Shaping a nanobody against a DUF1465 family protein

How do you cover a surface that is both greasy and charged? The site on this target, a DUF1465 family protein from Polymorphobacter, is mostly helical, with leucine, valine and alanine lying among acidic and basic side chains. A binder has to shield the nonpolar parts from water without stranding the charges. Nothing here has been made or tested: structures and binding outcomes alike are computed.

The target: MLKNMEPAETLYAEAMTLAAAARAYFDPGGDGDAARARLRPASRLAVATESLRVTSRLLEIVSALIVRKAGGTPPERPRDFAPVPERMGGPGRVIVAAVRDLYMRTFAE

The starting nanobody: QVQLVESGGALVQPGGSLRLSCAASGFTGPIFSVRWYRQAPGKEREWVAGMLVLTGTKSYEDSVKGRFTISRDDARNTVYLQMNSLKPEDTAVYYCNVRSEESYWGQGTQVTVSS

Structure prediction before any mutation:
């Protein structure tokens, strides 16, 4: 219902903040190490897969914002997300949700 | 249960100032961002200002830059919008928005700028 009219430079700043937050949490040696260390292999793989999707979505967001700044229209993207892994730690879940929200706002226009 | 309650909306003369508050309660996880939106009669809700909590980065819609300031008081769990040099075109219902795992909205507070 709500239309988001944020300028591209604001969305880009958000994308860069999320990229830094994702690296700080998901990279080896990051804040997510303790939560990841407690997981069985299947759950660890699911969390790793979702962290790679975070990176991929952020790259798509940045690419779309570049196209918009040049006066073009980015291609439409699917908005269907798989459930967040059940055993992902709380800060990781917020990062994933924030990236998905930014993705929706970027491609809704 | 998460609740956001805006307050501080009033009738003011052009050139006046107001400070809006958004009191947040019931959050169990981290907050990523806070934003203010406004909706004038007959118009779509539009973004006004935002702050990324992690970095403190603040951003503003062009027409309010230099006049409005977003801020946050962690101790009171409250977000503010300081509005200076108010103009009739700033008349709207103002809403706060908080991004955590979910997105949360307040019910809005009315700001009216009129002679």

Residues are numbered sequentially along each chain, with no antibody numbering scheme. Each step mutates the best design so far and is compared with it. The nanobody's binding loops are CDR1, CDR2 and CDR3.

Step 1. R99F replaces Arg99 in CDR3, which lies against the target's Ala98 and forms a salt bridge with its Asp101. The mutant shows a predicted loss of affinity and is dropped. The ring touches both residues and nearby Ala97, but the salt bridge goes, as does the nanobody's Leu54 contact with target Thr17. A rigid ring may fit this spot poorly.

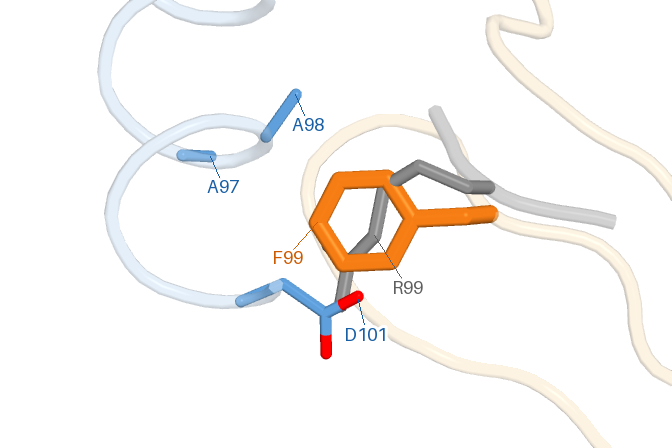
R99F beside target Ala97, Ala98 and Asp101, with the old side chain gray, the new one orange and the target's residues blue. Throughout, dashed lines are the polar contacts of just the one model drawn; the text goes by what most predictions agree on, which may be fewer bonds.

Step 2. L54Y changes Leu54 in CDR2, which rests on the target's Thr17. The predicted effect is to weaken binding, so leucine stays. Tyrosine keeps that contact and reaches target Ala21, so the contacts alone do not explain the loss.

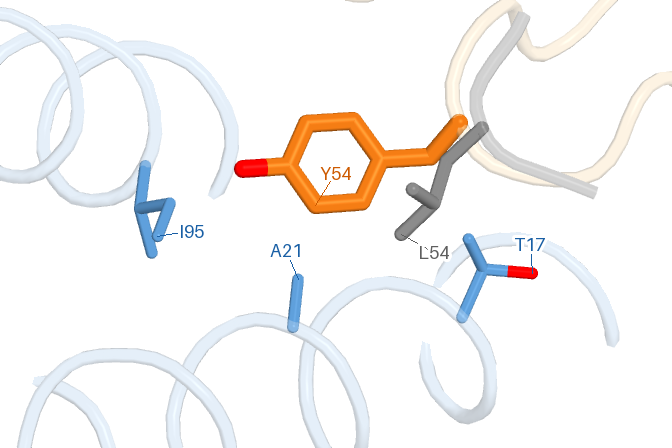
L54Y with target Thr17, Ala21 and Ile95.

Step 3. P30V swaps out Pro30 in CDR1, a neighbor of the target's Val94. Carrying it, the nanobody is predicted to bind better, and this becomes the best design so far. Valine meets the same residue, while the nanobody's Leu54 slips off target Thr17. With no new contact to credit, the gain may come from freeing the backbone of proline's constraint.

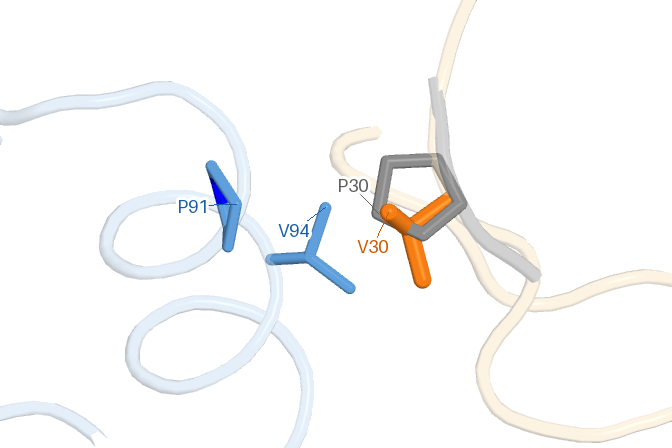
P30V near target Pro91 and Val94.

Step 4. R35Y replaces Arg35 in CDR1, which here pairs with the target's Asp101 and sits near the like charge of its Arg105. Computed affinity falls sharply, and the mutation is discarded. The mutant has no reliable modelled placement on the target. Tyrosine cannot form a salt bridge, which probably matters more than any relief from repulsion.

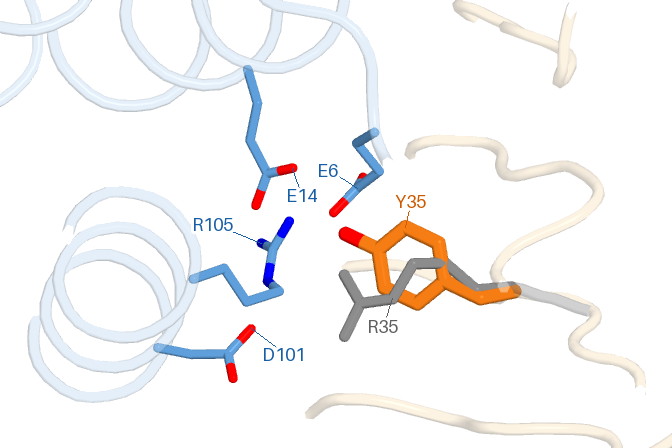
R35Y laid onto the earlier design's pose, with target Glu6, Glu14, Asp101 and Arg105.

Step 5. F32Y adds a hydroxyl to Phe32 in CDR1, whose ring nestles among the target's Glu14, Thr17, Leu18 and Ala98. This is predicted to weaken binding greatly, so phenylalanine stays. How the mutant would dock is uncertain. The niche may be so closely fitted that a hydroxyl finds neither room nor a partner.

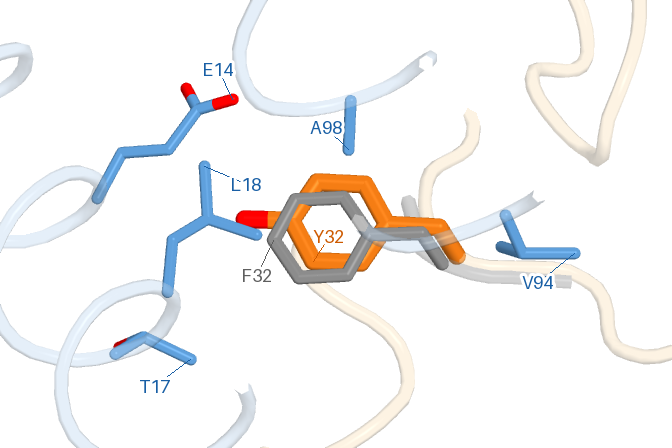
F32Y among target Glu14, Thr17, Leu18, Val94 and Ala98.

Step 6. G29F puts a ring on Gly29 in CDR1, which has no lasting contact with the target. The nanobody is expected to bind better, and the mutation joins P30V in the best design so far. Phe29 covers the target's Gly90, Arg93 and Val94. The nanobody's Arg99 also reaches target Ala97, while its Glu101 loses contact, salt bridge included, with target Arg93. Burying this stretch of helix seems worth more than that ion pair.

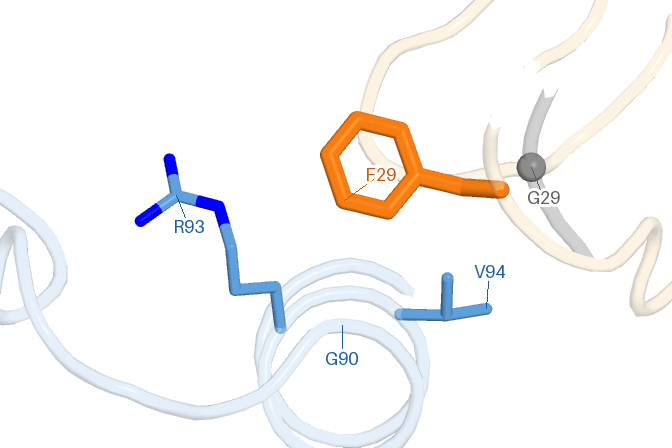
G29F with target Gly90, Arg93 and Val94.

Step 7. F32K puts lysine in place of the Phe32 ring, between the target's Glu14, Thr17, Leu18 and Ala98. The mutant shows a large loss of predicted affinity and is set aside. No trustworthy complex emerges. Although the target offers a glutamate here, a flexible, charged chain is probably a poor filler for a partly nonpolar niche.

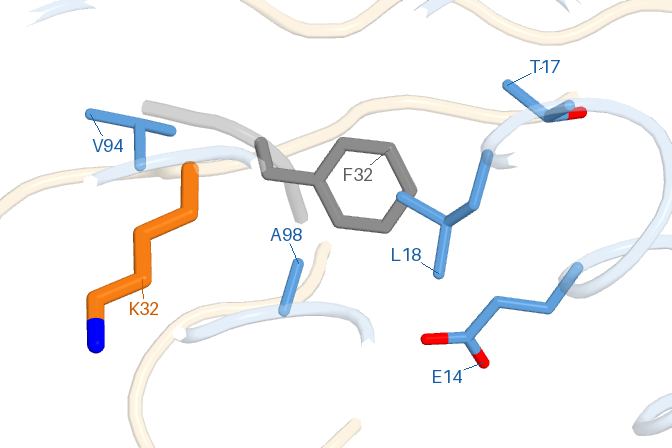
F32K among target Glu14, Thr17, Leu18, Val94 and Ala98.

Step 8. T55N alters Thr55 in CDR2, which by now only grazes the target's Thr17. Predicted binding stays about as it is, and threonine is retained. Asparagine makes a hydrogen bond to that residue, but such a bond may do little more than replace one to water.

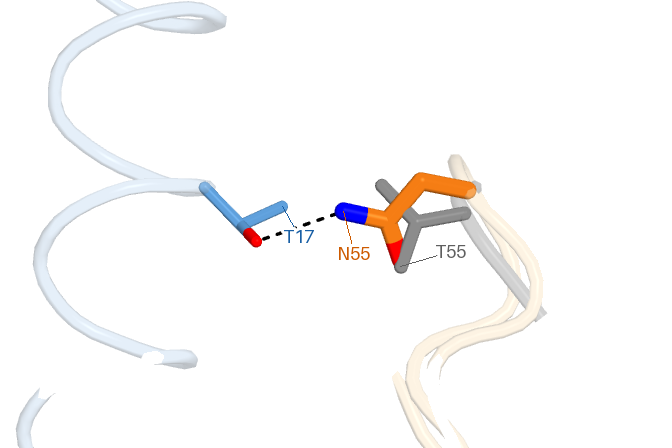
T55N beside target Thr17.

Step 9. L52P replaces Leu52 in CDR2, which leans on the target's Glu14 and Thr17. The nanobody is predicted to bind far worse, so the mutation is rejected. Its position on the target becomes unclear. Proline lacks leucine's reach and may also distort the start of the loop.

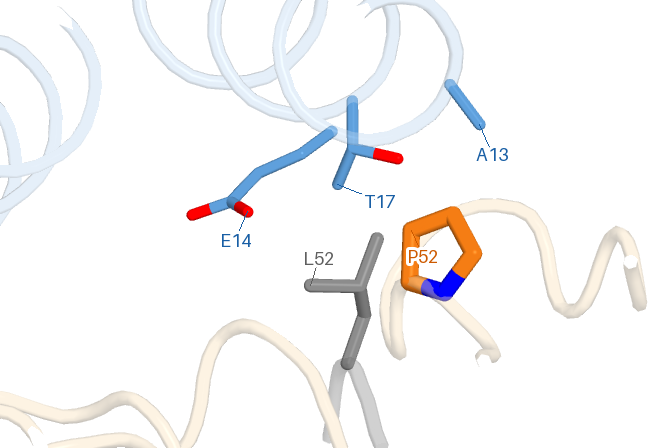
L52P with target Ala13, Glu14 and Thr17.

Step 10. S100A removes the hydroxyl from Ser100 in CDR3, which skims the target's Val94 and Ala97. Computed affinity drops, and serine stays. Alanine makes the same faint contacts, but the nanobody's Phe29 leaves its patch on the target, and its Glu101 pairs with target Arg93 again. The hydroxyl may help hold the loops in an arrangement that seats Phe29.

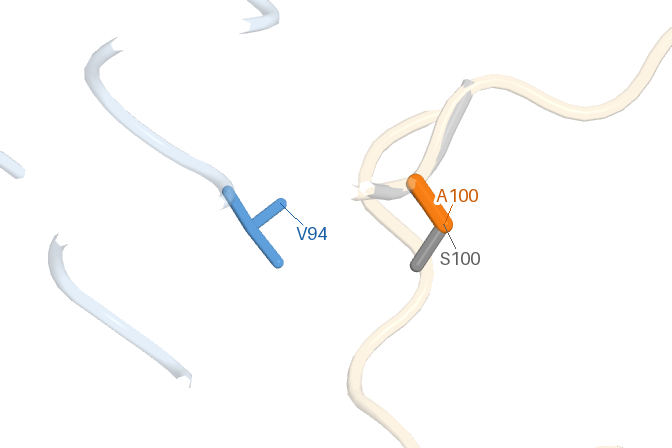
S100A near target Val94.

Step 11. L52H puts histidine at Leu52, the CDR2 residue lying across the target's Glu14 and Thr17. The predicted effect is much weaker binding, and leucine is kept. As with proline, no dependable binding geometry results. Both outcomes suggest that this spot needs leucine's shape and nonpolar surface.

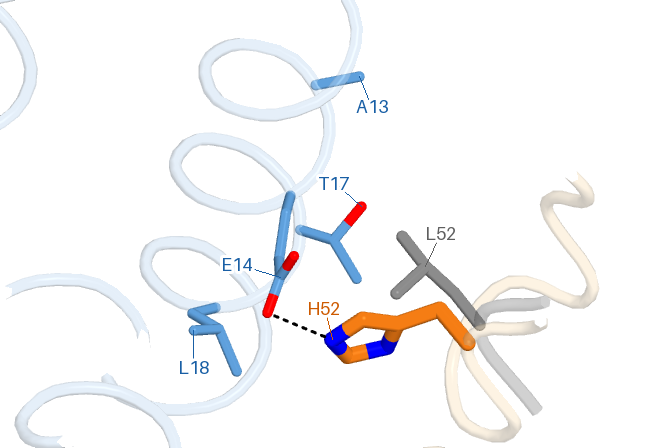
L52H with target Ala13, Glu14, Thr17 and Leu18.

Step 12. V30Q exchanges Val30 in CDR1, which touches the target's Val94, for a longer, polar residue. The nanobody is expected to bind about as well as before, so valine remains. Glutamine keeps the contact. This tolerance fits the idea that the earlier gain came from removing proline.

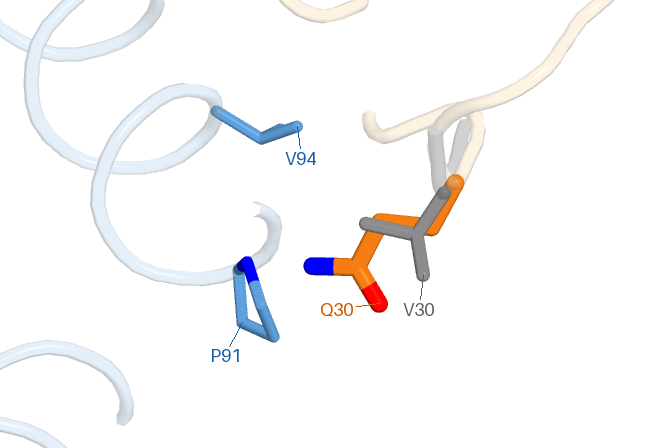
V30Q near target Pro91 and Val94.

Step 13. F32L substitutes leucine for Phe32, in its niche formed by the target's Glu14, Thr17, Leu18 and Ala98. The mutant shows a steep loss of predicted affinity and is discarded. It too lacks a convincing placement. Since leucine is also nonpolar, the niche seems to need phenylalanine's particular size and flat shape.

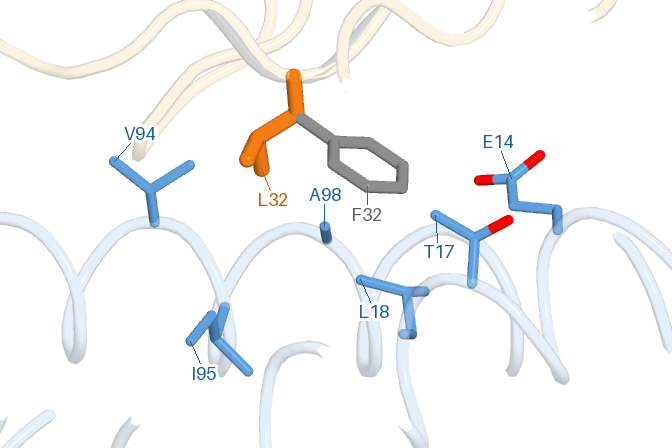
F32L laid onto the earlier design's pose, with target Glu14, Thr17, Leu18, Val94, Ile95 and Ala98.

Step 14. S59Y enlarges Ser59 in CDR2, which sits against the target's Thr10. This is predicted to weaken binding severely, so serine stays. Tyrosine adds a contact with target Ala13, but the nanobody's Arg35 loses its salt bridge to target Asp101. The extra bulk may push the nanobody out of position.

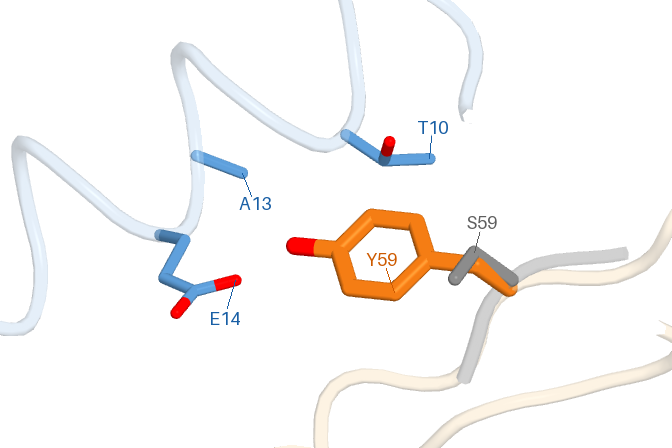
S59Y with target Thr10, Ala13 and Glu14.

Step 15. L54Y returns, now in a design carrying Phe29 and Val30, where Leu54 only brushes the target's Ala21. The nanobody is predicted to bind worse, and the mutation is again dropped. Tyrosine contacts target Thr17 and Ala21, and the nanobody's Thr55 settles onto Thr17 too. Meanwhile its Phe29 loses its patch and its Glu101 rejoins target Arg93. The ring may shift the interface, though losing the Phe29 contacts cannot explain step 2.

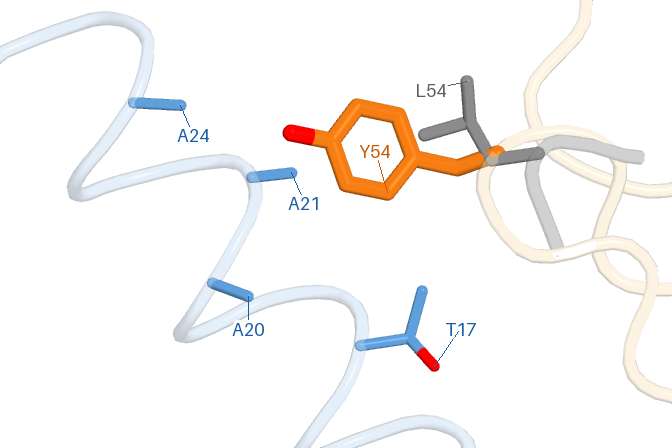
L54Y with target Thr17, Ala20, Ala21 and Ala24.

Step 16. R99V shortens Arg99 in CDR3, which spans the target's Ala97 and Ala98 and forms a salt bridge with its Asp101. Computed affinity rises, making this the best design so far. Valine lies against target Ala98 and Asp101, and the nanobody's Ser103 gains a hydrogen bond to that aspartate. The salt bridge therefore looks dispensable. Set beside step 1, this suggests that a compact side chain fits where a ring does not.

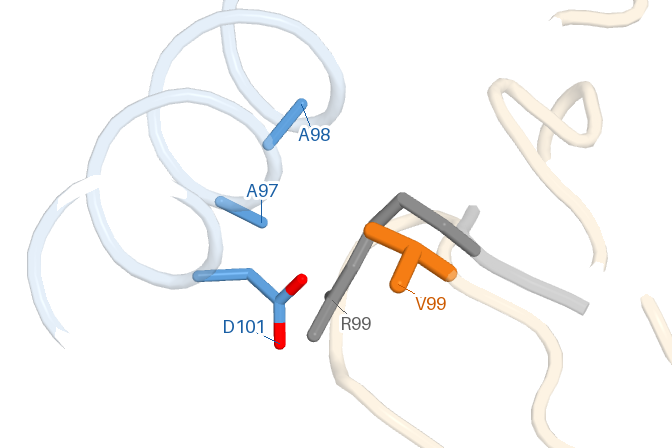
R99V beside target Ala97, Ala98 and Asp101.

Step 17. F29Y adds a hydroxyl to Phe29 in CDR1, which covers the target's Gly90, Arg93 and Val94. Predicted binding is essentially unchanged, and phenylalanine is retained. Tyrosine touches the same residues, so the ring probably does the work while the hydroxyl stays in water.

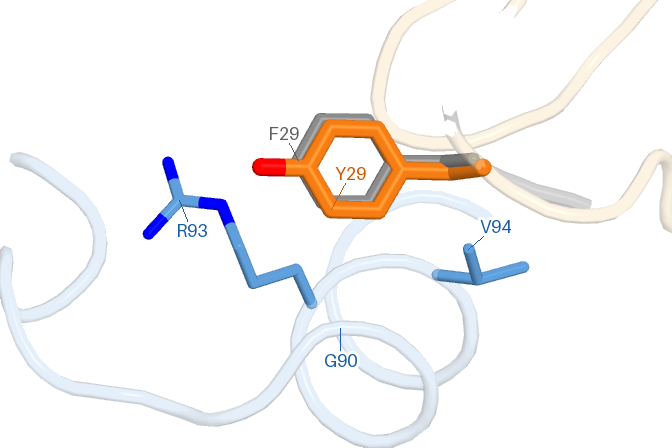
F29Y with target Gly90, Arg93 and Val94.

Step 18. S100V replaces Ser100 in CDR3, in light contact with the target's Val94, Ala97 and Ala98. The nanobody is expected to bind far worse, so serine stays. Valine only skims Val94 and Ala97, while the nanobody's Val30 loses target Val94 and its Arg35 presses against target Arg105. As with alanine, losing the hydroxyl may unsettle the loops, and branching could add strain.

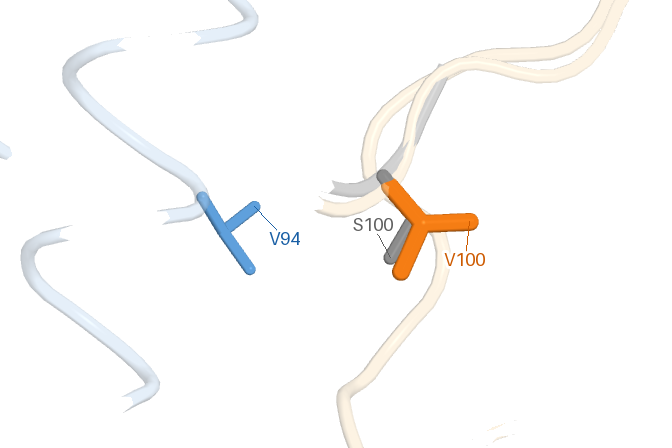
S100V near target Val94.

Step 19. R35L removes the charge of Arg35 in CDR1, which now bridges to the target's Glu6, Glu14 and Asp101, close to its Arg105. The mutant shows a large predicted loss of affinity and is rejected. As with tyrosine, the complex cannot be modelled with confidence. This acidic cluster appears to need a positive partner.

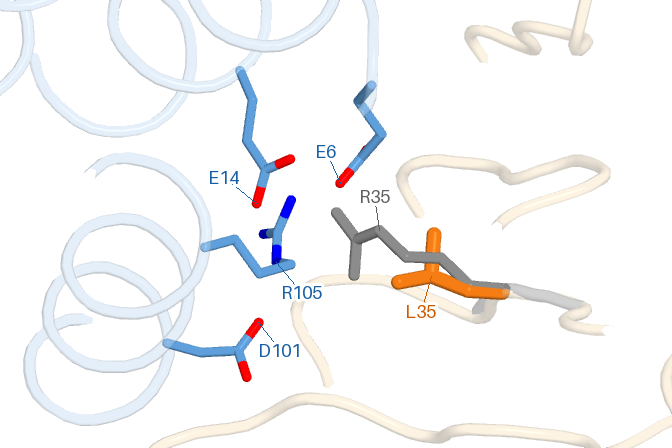
R35L laid onto the earlier design's pose, with target Glu6, Glu14, Asp101 and Arg105.

The best design overall comes from step 16 and carries G29F, P30V and R99V. It is predicted to bind far better than the starting nanobody, through a confidently modelled interface.

Its sequence: QVQLVESGGALVQPGGSLRLSCAASGFTFVIFSVRWYRQAPGKEREWVAGMLVLTGTKSYEDSVKGRFTISRDDARNTVYLQMNSLKPEDTAVYYCNVVSEESYWGQGTQVTVSS

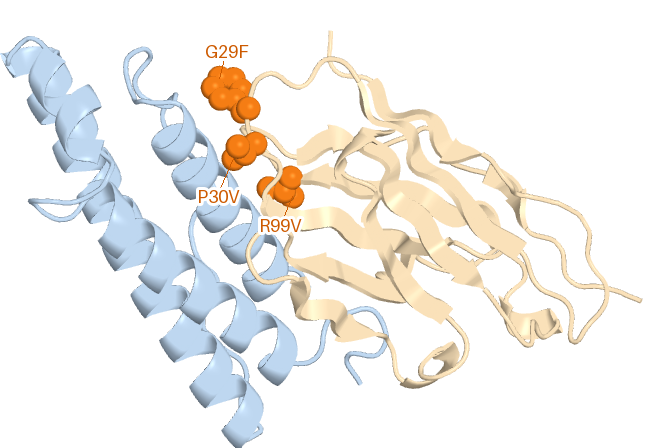
The whole final complex, with the target pale blue, the nanobody pale orange and the side chains that differ from the start as orange spheres.

So what does this target want? The predictions favor a nanobody with Phe32 in the niche beside target Leu18 and Ala98, Leu52 against target Glu14 and Thr17, and Arg35 facing the target's acidic Glu6, Glu14 and Asp101. Every replacement tried at these positions carries a heavy predicted cost. The nanobody's framework residues Glu46 and Trp47, never varied, also touch the loop near the target's N-terminus.

Around that core, the predictions favor phenylalanine or tyrosine at nanobody position 29, over the target's Gly90, Arg93 and Val94. They prefer valine or glutamine to proline at 30, and compact valine at 99, with the nanobody's Ser103 hydrogen-bonding to target Asp101. Position 55 accepts threonine or asparagine. They argue against tyrosine at 54 or 59, phenylalanine at 99, and nonpolar replacements for the nanobody's Ser100, even where these add contacts.